User: What is the target, and where is its site?

Reply: It is the bacterial glycine cleavage system H protein, a small lipoyl-bearing carrier. The site spans helices, strands and loops, mixing acidic side chains with hydrophobic patches.

User: The binder is an antibody Fv, and these are the sequences.

Target: MKYTKEHEWLRVEGDLVVVGITEHAATQLGDVVFIELPEIETVVAEGDEVAVIESVKAASDISAPMDGEIVAVNEKLVDKPGLVNDDPMAAWFFKMKVDDLSVLDDFMDEDEYQDLIG

Starting design: VH: EVQLLESGGGLVQPGGSLRLSCAASGFTFSSYRMSWVRQAPGKGLEWVSSINSDGSFTYYADSVKGRFTISRDNSKNTLYLQMNSLRAEDTAVYYCARIIKPEYGPRTGMDVWGQGTTVTVSS VL: QAVLTQPASLSASPGASASLTCTLRSGILVFFYSIYWYQQKPGSPPQYLLRYSSDSDKQQGSGVPSRFSGSKDASANAGILLISGLQSEDEADYYCMIKHSMRTVFGGGTKLTVL

The predicted pose of the binder on its target:
């Protein structure tokens, strides 16, 4: 499990990277009421806005953590956005295919992420 | 020493074109994303365009989209801005800037700026 | 609605402190953003001062004195640049910046006068 400074978690699943938001980010957002997911087959660059998440407090963007192609989205989140609050580590948003999985070595492990969020 | 040096500015008529260059030295240019930022006389900073390290992705401000093209030649350590259909509001100092390498995420700013090159669009 | 709002000007005395604010538009939480700060003196390009995301995630620009520091005010939805021990050389324009929706967005800038 790897983490970004944008409060995303990254999990490897075969040759895919699975992306969601951390419990810390979900807590800061509060009750999530709306999620917009990217279209499958969208080619993205690191930092591109790929999803929108809205809570009772605010809206935020979910950025692509790396270059790649969106190959799957979790449509359950569109129907039940509150799953992000209930179990953020299980509430994956999208899966992406990347050219080189070794880019994940540059991301934080859980101990480094816990240090980040204090 | 990390250095960026812009060139190619000048006086041009509305509807005209200019090509700006930014020569990079003192770092591995091909490893960094780059940006153009402009500043009209007496005004604040306005982001113009950005390009990723291999040039495969480009981004533009709405005010220049369709008129300006950012590019790079990594073999020459040079960033470019092709400016077409120039307007009076494009009059500005144009800065080349290096985007900080992300350590753990994509939302990063710029750490090194050039001295700028002046573009004046006037009839 | 501007994404980032800064006061146009601020004055402070030598030796005092100045607190420069950078307020994010409603609906964009400052919690999720690193706030980048730049200093610009007349006739010169901008210079990177610092980035602040949290006390455990911040960066001072090269050669930038420690009297420059960043913070966030969550209740005001703002980033803060604090300049302590003001010197005459700190008289400059100050810009905040975030990266939002793949766009680099600058605030309008604050002119700091030291008198």
């Amino acid at each position: 499990m790897k983490y970004t400074k944008e409060h995303e978690w990254l999990r490897v699943e075969g040759d895919l990277v699975v992306v969601g938001i951390t419990e810390h980010a979900a807590t800061q957002l509060g009750d999530v009421v709306f999620i917009e997911l990217p279209e499958i087959e969208t080619v993205v660059a690191e930092g591109d806005e790929v999803a929108v998440i809205e809570s009772v407090k605010a809206a935020s963007d979910i950025s692509a953590p790396m270059d790649g192609e969106i190959v799957a989205v979790n449509e359950k989140l569109v129907d039940k956005p509150g799953l992000v609050n209930d179990d953020p580590m299980a509430a994956w948003f999208f899966k992406m295919k990347v050219d080189d999985l070794s880019v994940l070595d540059d991301f934080m492990d859980e101990d480094e992420y816990q240090d980040l969020i204090g | 020493e990390v250095q960026l040096l812009e060139s190619g500015g000048g006086l041009v008529q509305p509807g005209g074109s200019l090509r700006l260059s930014c020569a990079a030295s003192g770092f591995t240019f091909s490893s960094y994303r780059m940006s153009w930022v402009r500043q009209a006389p007496g005004k604040g900073l306005e982001w113009v365009s950005s390009i990723n390290s291999d040039g495969s992705f480009t981004y533009y401000a709405d005010s220049v989209k369709g008129r300006f093209t950012i590019s790079r030649d990594n073999s020459k350590n040079t960033l470019y801005l092709q400016m077409n259909s120039l307007r009076a509001e494009d009059t500005a100092v144009y800065y080349c800037a290096r985007i900080i390498k992300p350590e753990y995420g994509p939302r990063t700013g710029m750490d090194v700026w050039g001295q700028g090159t002046t573009v004046t669009v006037s009839s | 609605q501007a994404v980032l709002t800064q006061p146009a000007s601020l004055s402070a005395s030598p030796g005092a402190s100045a607190s420069l604010t950078c307020t994010l538009r409603s609906g964009i939480l400052v919690f999720f953003y690193s706030i980048y700060w730049y200093q610009q003196k007349p006739g010169s390009p901008p210079q990177y001062l610092l980035r602040y995301s949290s006390d455990s995630d911040k960066q001072q620009g090269s050669g930038v004195p420690s009297r420059f520091s960043g913070s966030k005010d969550a209740s005001a939805n703002a980033g803060i640049l604090l300049i302590s021990g003001l010197q005459s050389e700190d008289e400059a324009d100050y810009y905040c910046m975030i990266k939002h929706s793949m766009r680099t967005v600058f605030g309008g800038g604050t002119k700091l006068t030291v008198l």

How are the mutants judged?

Reply: Structures and outcomes alike are computed, not measured, with each effect taken from a comparison of predicted interfaces. Each mutant is built on the best design so far, the incumbent, and compared with it. Binder residues are labelled heavy or light, and numbering runs sequentially along each chain.

User: What happens with heavy Tyr104 to Arg and light Asp57 to Asn?

Reply: Predicted binding is weaker. The changes make CDR-H3 and CDR-L2 more positive, but neither this mutant nor the starting design is placed reliably on the target, so contacts offer no explanation.

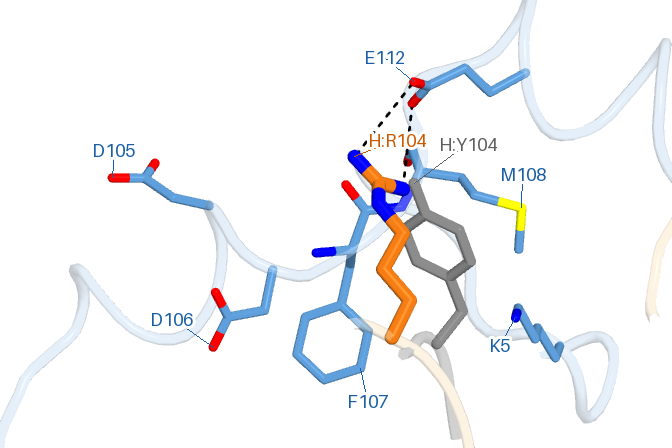
Heavy Tyr104 to Arg, with the old side chain gray, the new one orange, and target residues including Lys5, Asp106 and Phe107 blue. Dashes in these pictures mark polar contacts in a single prediction; the description keeps to bonds found in a majority of the models.

User: And heavy Tyr104 to Phe with light Phe31 to Thr?

Reply: The pair is disfavored by the calculation, so the starting design stays. It removes a hydroxyl from CDR-H3 and a ring from CDR-L1, again with no dependable pose to interpret.

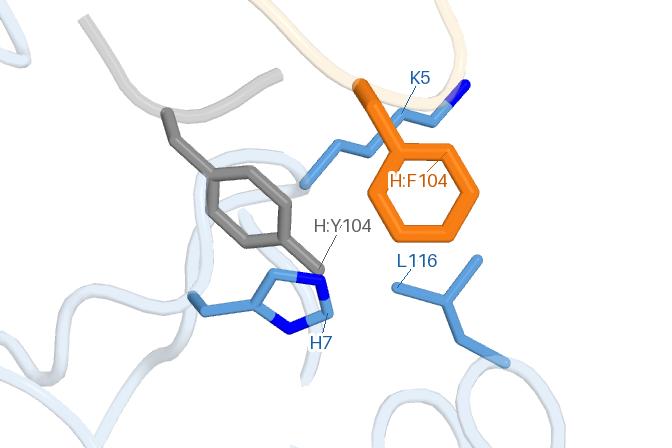
Heavy Tyr104 to Phe near target Lys5, His7 and Leu116, with the old binder laid onto the new pose.

User: What about heavy Pro102 to Ile and heavy Tyr104 to Gly?

Reply: Predicted binding is far stronger, and this becomes the incumbent. A defined pose emerges, with heavy Ile102 grazing target Lys5 and heavy Gly104 just reaching target Thr4, Lys5, Asp106 and Phe107. Such faint contacts suggest that shedding a rigid proline and a bulky ring lets CDR-H3 settle, though neither change can be credited alone.

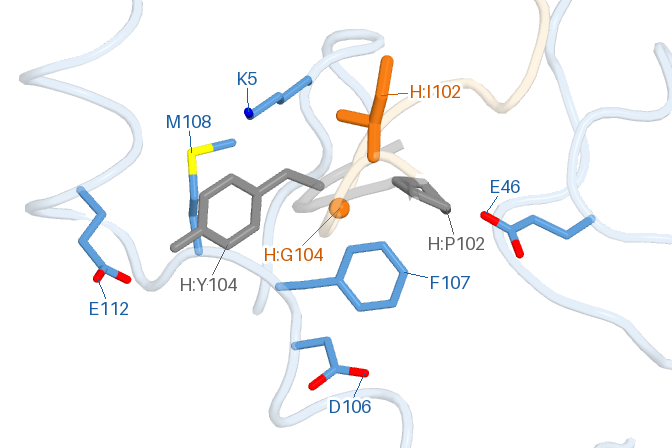
Heavy Pro102 to Ile and Tyr104 to Gly, with target Lys5, Asp106 and Phe107.

User: Heavy Tyr59 to Leu, heavy Gly105 to Asn and light Leu29 to Phe?

Reply: Together they are predicted to impair binding severely. In the incumbent, heavy Tyr59 hydrogen-bonds to target Asp48, heavy Gly105 skims target Lys5 and Glu46, and light Leu29 rests on target Ala58. The mutant's placement is uncertain, perhaps through a lost bond or added bulk.

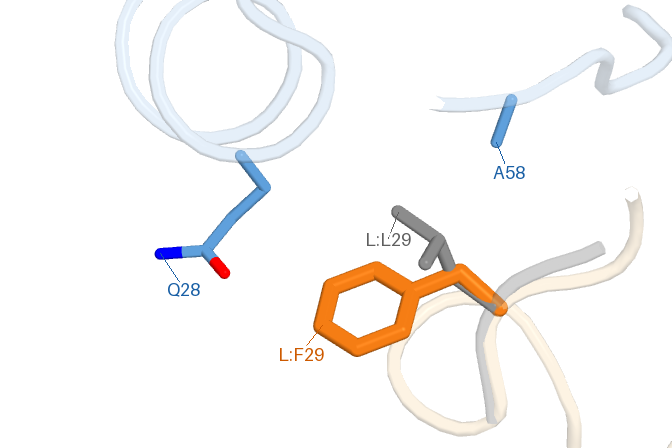
Light Leu29 to Phe, overlaid on the earlier pose beside target Gln28 and Ala58.

User: How do heavy Tyr59 to Phe, heavy Glu103 to Ser and light Ile28 to Met fare?

Reply: That mutant is far inferior by the score and has no reliable pose. Phenylalanine lacks the hydroxyl heavy Tyr59 offers target Asp48. That is a plausible cause, though not isolated, since heavy Glu103 only brushes target Lys5, and light Ile28 target Ala58 and Ala59.

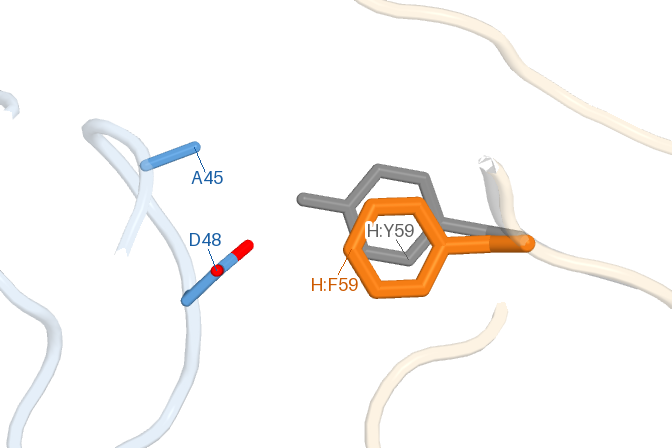
Heavy Tyr59 to Phe, overlaid on the earlier pose beside target Ala45 and Asp48.

User: What does heavy Ser53 to Trp do?

Reply: Predicted binding is essentially unchanged, and the incumbent stays. This CDR-H2 serine makes no lasting contact, and even tryptophan only grazes target Glu46 and Asp67, suggesting a peripheral position.

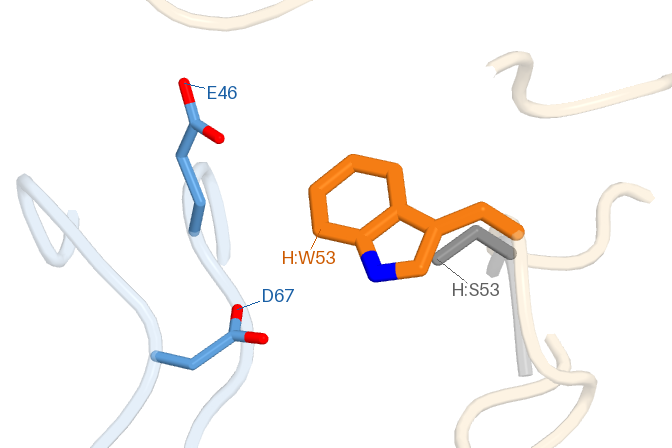
Heavy Ser53 to Trp, with target Glu46 and Asp67.

User: And light Gly27 to Leu?

Reply: Predicted binding is reduced. This CDR-L1 position keeps its backbone hydrogen bond with target Ala59, while elsewhere heavy Arg107 stops packing against target Glu46. The local contacts do not explain the result.

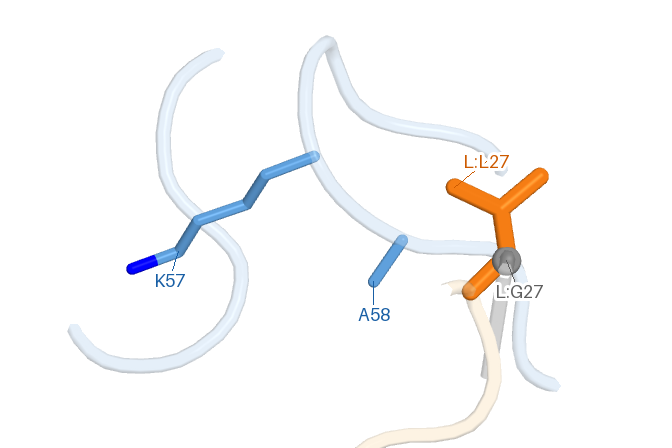
Light Gly27 to Leu, with target Lys57 and Ala58.

User: What of heavy Phe57 to Arg, light Ile28 to Tyr and light Phe32 to Tyr?

Reply: They are strongly disfavored by the calculation, and the pose becomes uncertain. In the incumbent, heavy Phe57 covers target Val43, Val44 and Ala45, light Phe32 lies against target Ala25, Gln28 and Leu29, and light Ile28 makes little contact. Charge or a hydroxyl may suit those largely nonpolar patches poorly.

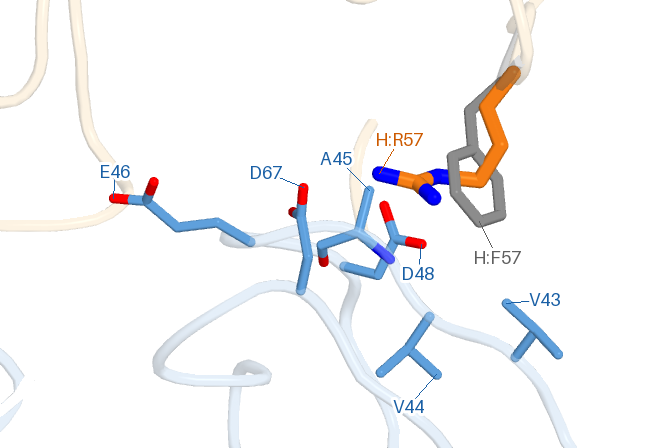
Heavy Phe57 to Arg, overlaid on the earlier pose beside target Val43, Val44 and Ala45.

User: Light Phe32 to Val, by itself?

Reply: Predicted binding is much weaker, with no trustworthy pose. Valine is still hydrophobic but probably too short to replace the ring against target Ala25, Gln28 and Leu29.

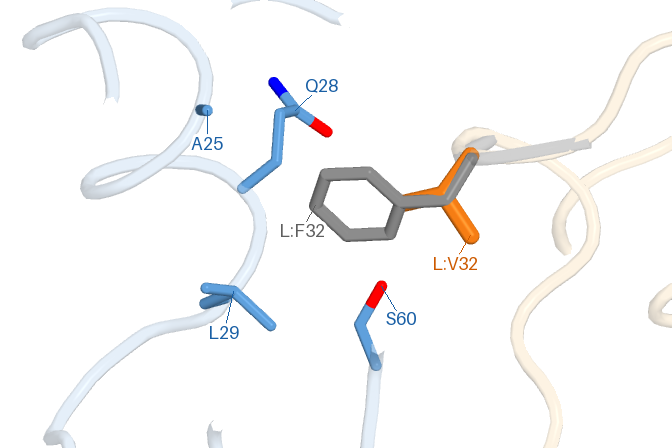
Light Phe32 to Val, overlaid on the earlier pose beside target Ala25, Gln28 and Leu29.

User: How about heavy Glu103 to Lys, heavy Pro106 to Arg and light Ser56 to Leu?

Reply: Predicted binding is greatly improved, and all three enter the incumbent. Where proline simply packs against target Glu6, heavy Arg106 forms salt bridges with target Glu6 and Glu8, hydrogen-bonds to Ser63 and the Ala64 backbone, and lies against Pro65. Heavy Lys103 turns a glancing contact with target Lys5 into a backbone hydrogen bond and meets target Asp106. Light Leu56 still touches target Leu116 but loses serine's hydrogen bond. Heavy Arg107 also gains a backbone bond to target Glu46. Positive charge plausibly suits this acidic surface, though this mutant cannot apportion the credit.

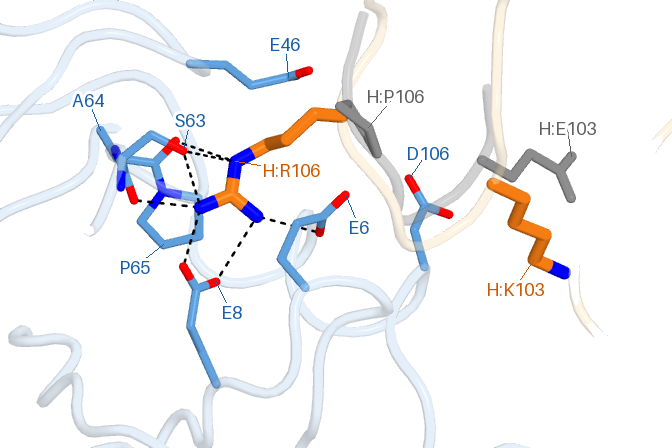
Heavy Pro106 to Arg and Glu103 to Lys, with target Glu6, Glu8, Ser63 and Asp106.

User: Heavy Gly104 to His, light Ile28 to Phe and light Ser101 to Tyr?

Reply: The result is far inferior by the score. Heavy His104 keeps the backbone bond with target Lys5 and adds packing against Asp106, Phe107 and Met108. Light Tyr101 hydrogen-bonds to target Glu49 and Asp61, which serine only skims, while light Phe28 hardly engages. However, heavy Arg33 and Arg107 lose hydrogen bonds to target Glu46, and heavy Phe57 leaves target Val43. The larger residues may gain their contacts by displacing more useful ones.

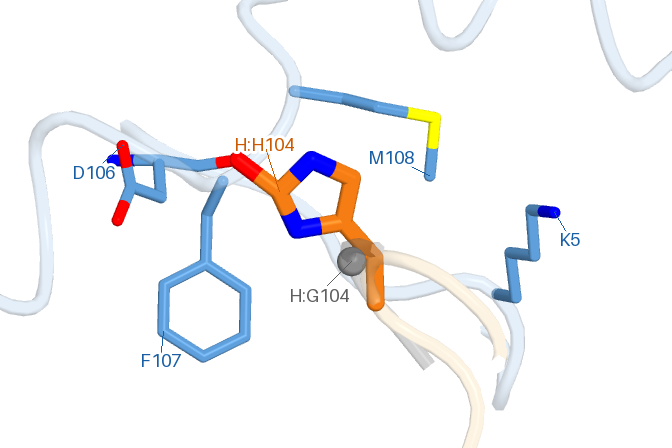
Heavy Gly104 to His, with target Lys5, Asp106, Phe107 and Met108.

User: And heavy Gly104 to Thr, heavy Gly105 to Glu and light Lys99 to His?

Reply: These are predicted to impair binding. Heavy Thr104 adds packing against target Phe107 and Met108, heavy Glu105 leans on target Lys5, and light His99 loses lysine's faint touch on target Gly47. Although heavy Arg106 and Arg107 gain contacts, heavy Arg33 and Lys103 lose hydrogen bonds, and heavy Phe57 again leaves target Val43. Replacing the glycines may shift the loop's fit.

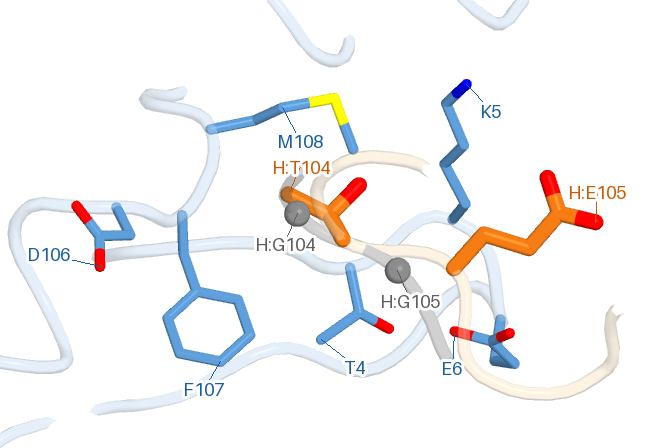
Heavy Gly104 to Thr and Gly105 to Glu, with target Lys5, Phe107 and Met108.

User: What does light Phe32 to Trp give?

Reply: Predicted binding is sharply reduced. Tryptophan retains target Ala25 and Leu29 and hydrogen-bonds to Ser60, but gives up Gln28. Taken with valine, this suggests a surface matched to phenylalanine's size and shape.

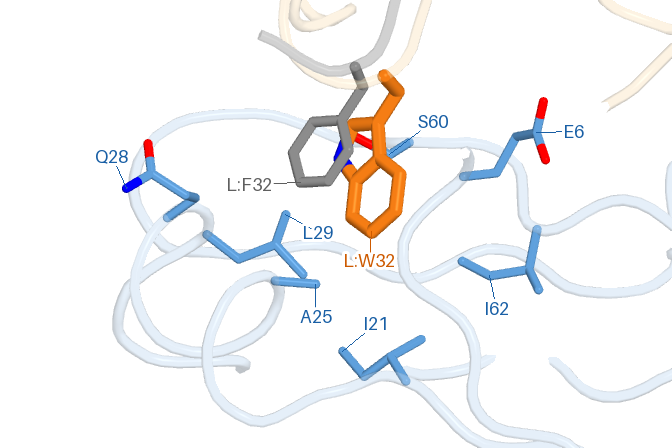
Light Phe32 to Trp, with target Ala25, Gln28, Leu29 and Ser60.

User: Heavy Arg107 to Asn?

Reply: This change is favored by the calculation and joins the incumbent. The backbone bond to target Glu46 remains, a hydrogen bond replaces the salt bridge, and heavy Arg106 now packs against that glutamate too. With heavy Arg33 also there, a compact neutral partner may ease crowding among positive charges.

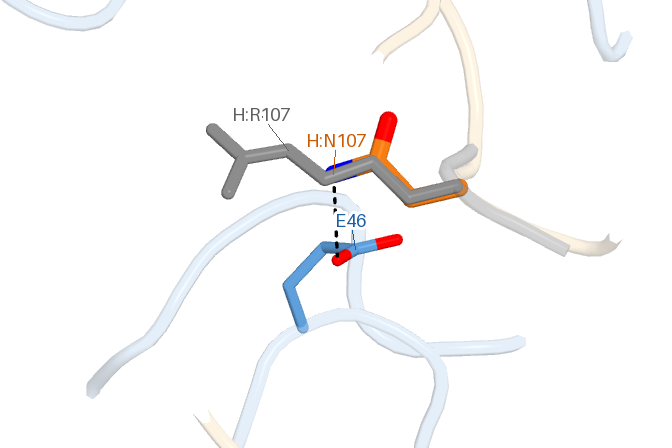
Heavy Arg107 to Asn, with target Glu46.

User: What about heavy Arg106 to Gly?

Reply: Predicted binding is far weaker. The backbone bond to target Glu6 survives, but the salt bridges to Glu6 and Glu8 and the bonds to Ser63 and Ala64 vanish. Heavy Arg33 also loses target Glu46, and new light-chain contacts do not compensate. This single change points to the arginine side chain as an anchor.

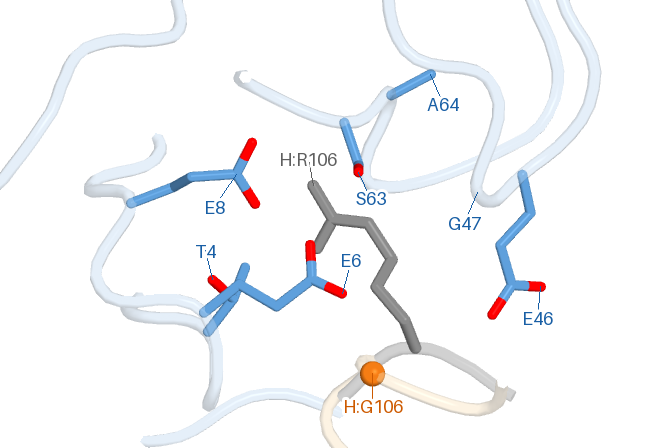
Heavy Arg106 to Gly, with target Glu6, Glu8, Ser63 and Ala64.

User: And heavy Arg106 to Gly combined with light Leu56 to Ser?

Reply: The pair is heavily disfavored by the calculation. Light Ser56 regains its hydrogen bond to the backbone of target Leu116, but heavy Gly106 only grazes target Glu6, and heavy Arg33 again releases target Glu46. The restored bond apparently cannot replace the arginine's network.

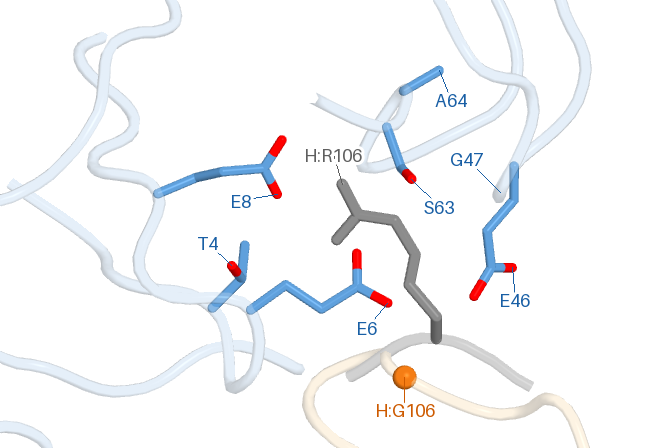
Heavy Arg106 to Gly in the double mutant, with target Glu6, Glu8 and Glu46.

User: How does light Phe32 to Val fare on the present incumbent?

Reply: It is again predicted to impair binding greatly. The ring's packing against target Ala25, Gln28 and Leu29 dwindles to faint contact with Leu29 and Ser60, and heavy Arg33 loses packing against target Glu46. The remodelled CDR-H3 seems unable to make up for it.

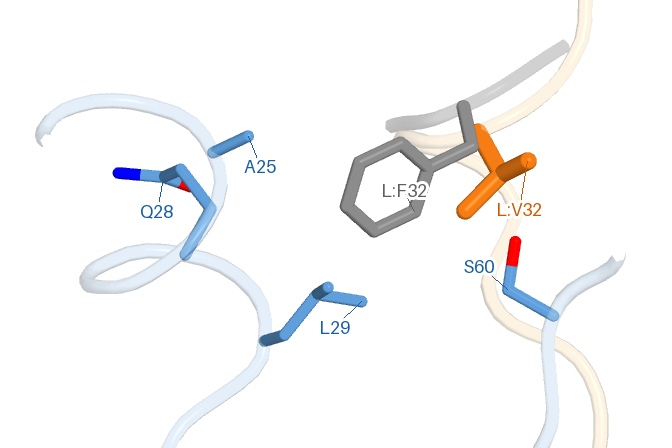
Light Phe32 to Val, with target Ala25, Gln28, Leu29 and Ser60.

User: Which design is best overall?

Reply: It carries heavy Pro102 to Ile, Glu103 to Lys, Tyr104 to Gly, Pro106 to Arg and Arg107 to Asn, plus light Ser56 to Leu. Its predicted binding is far stronger than the starting design's, and its interface is confidently modelled.

Final design: VH: EVQLLESGGGLVQPGGSLRLSCAASGFTFSSYRMSWVRQAPGKGLEWVSSINSDGSFTYYADSVKGRFTISRDNSKNTLYLQMNSLRAEDTAVYYCARIIKIKGGRNTGMDVWGQGTTVTVSS VL: QAVLTQPASLSASPGASASLTCTLRSGILVFFYSIYWYQQKPGSPPQYLLRYSSDLDKQQGSGVPSRFSGSKDASANAGILLISGLQSEDEADYYCMIKHSMRTVFGGGTKLTVL

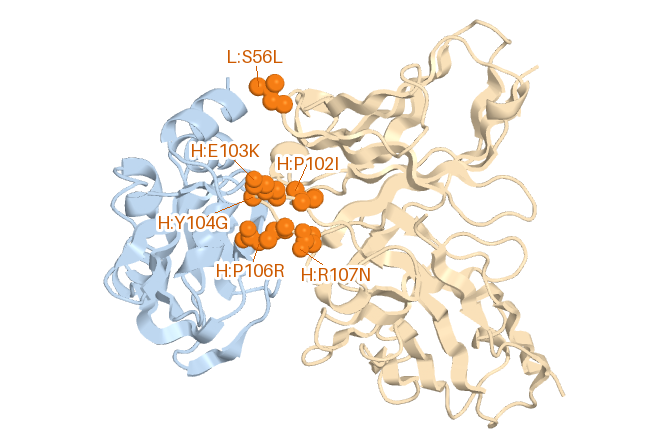
The final complex, with the target pale blue, the binder pale orange and side chains that differ from the start as orange spheres.

User: What does this target want from a binder?

Reply: The predictions favor a CDR-H3 that complements the target's acidic residues: arginine at heavy 106 for target Glu6 and Glu8, and neutral asparagine at heavy 107 sharing target Glu46 with heavy Arg33. Lysine at heavy 103 and glycines at heavy 104 and 105 appear to suit the surface around target Lys5, though that evidence comes from combined changes.

They also favor phenylalanine at light 32 against the target helix bearing Ala25, Gln28 and Leu29, and glycine over leucine at light 27. Less certainly, they support heavy Phe57 on target Val43 through Ala45 and heavy Tyr59 bonded to target Asp48. They disfavor removing the heavy Arg106 side chain, shrinking or enlarging light Phe32, and adding bulk that wins new contacts while loosening the hold on target Glu46.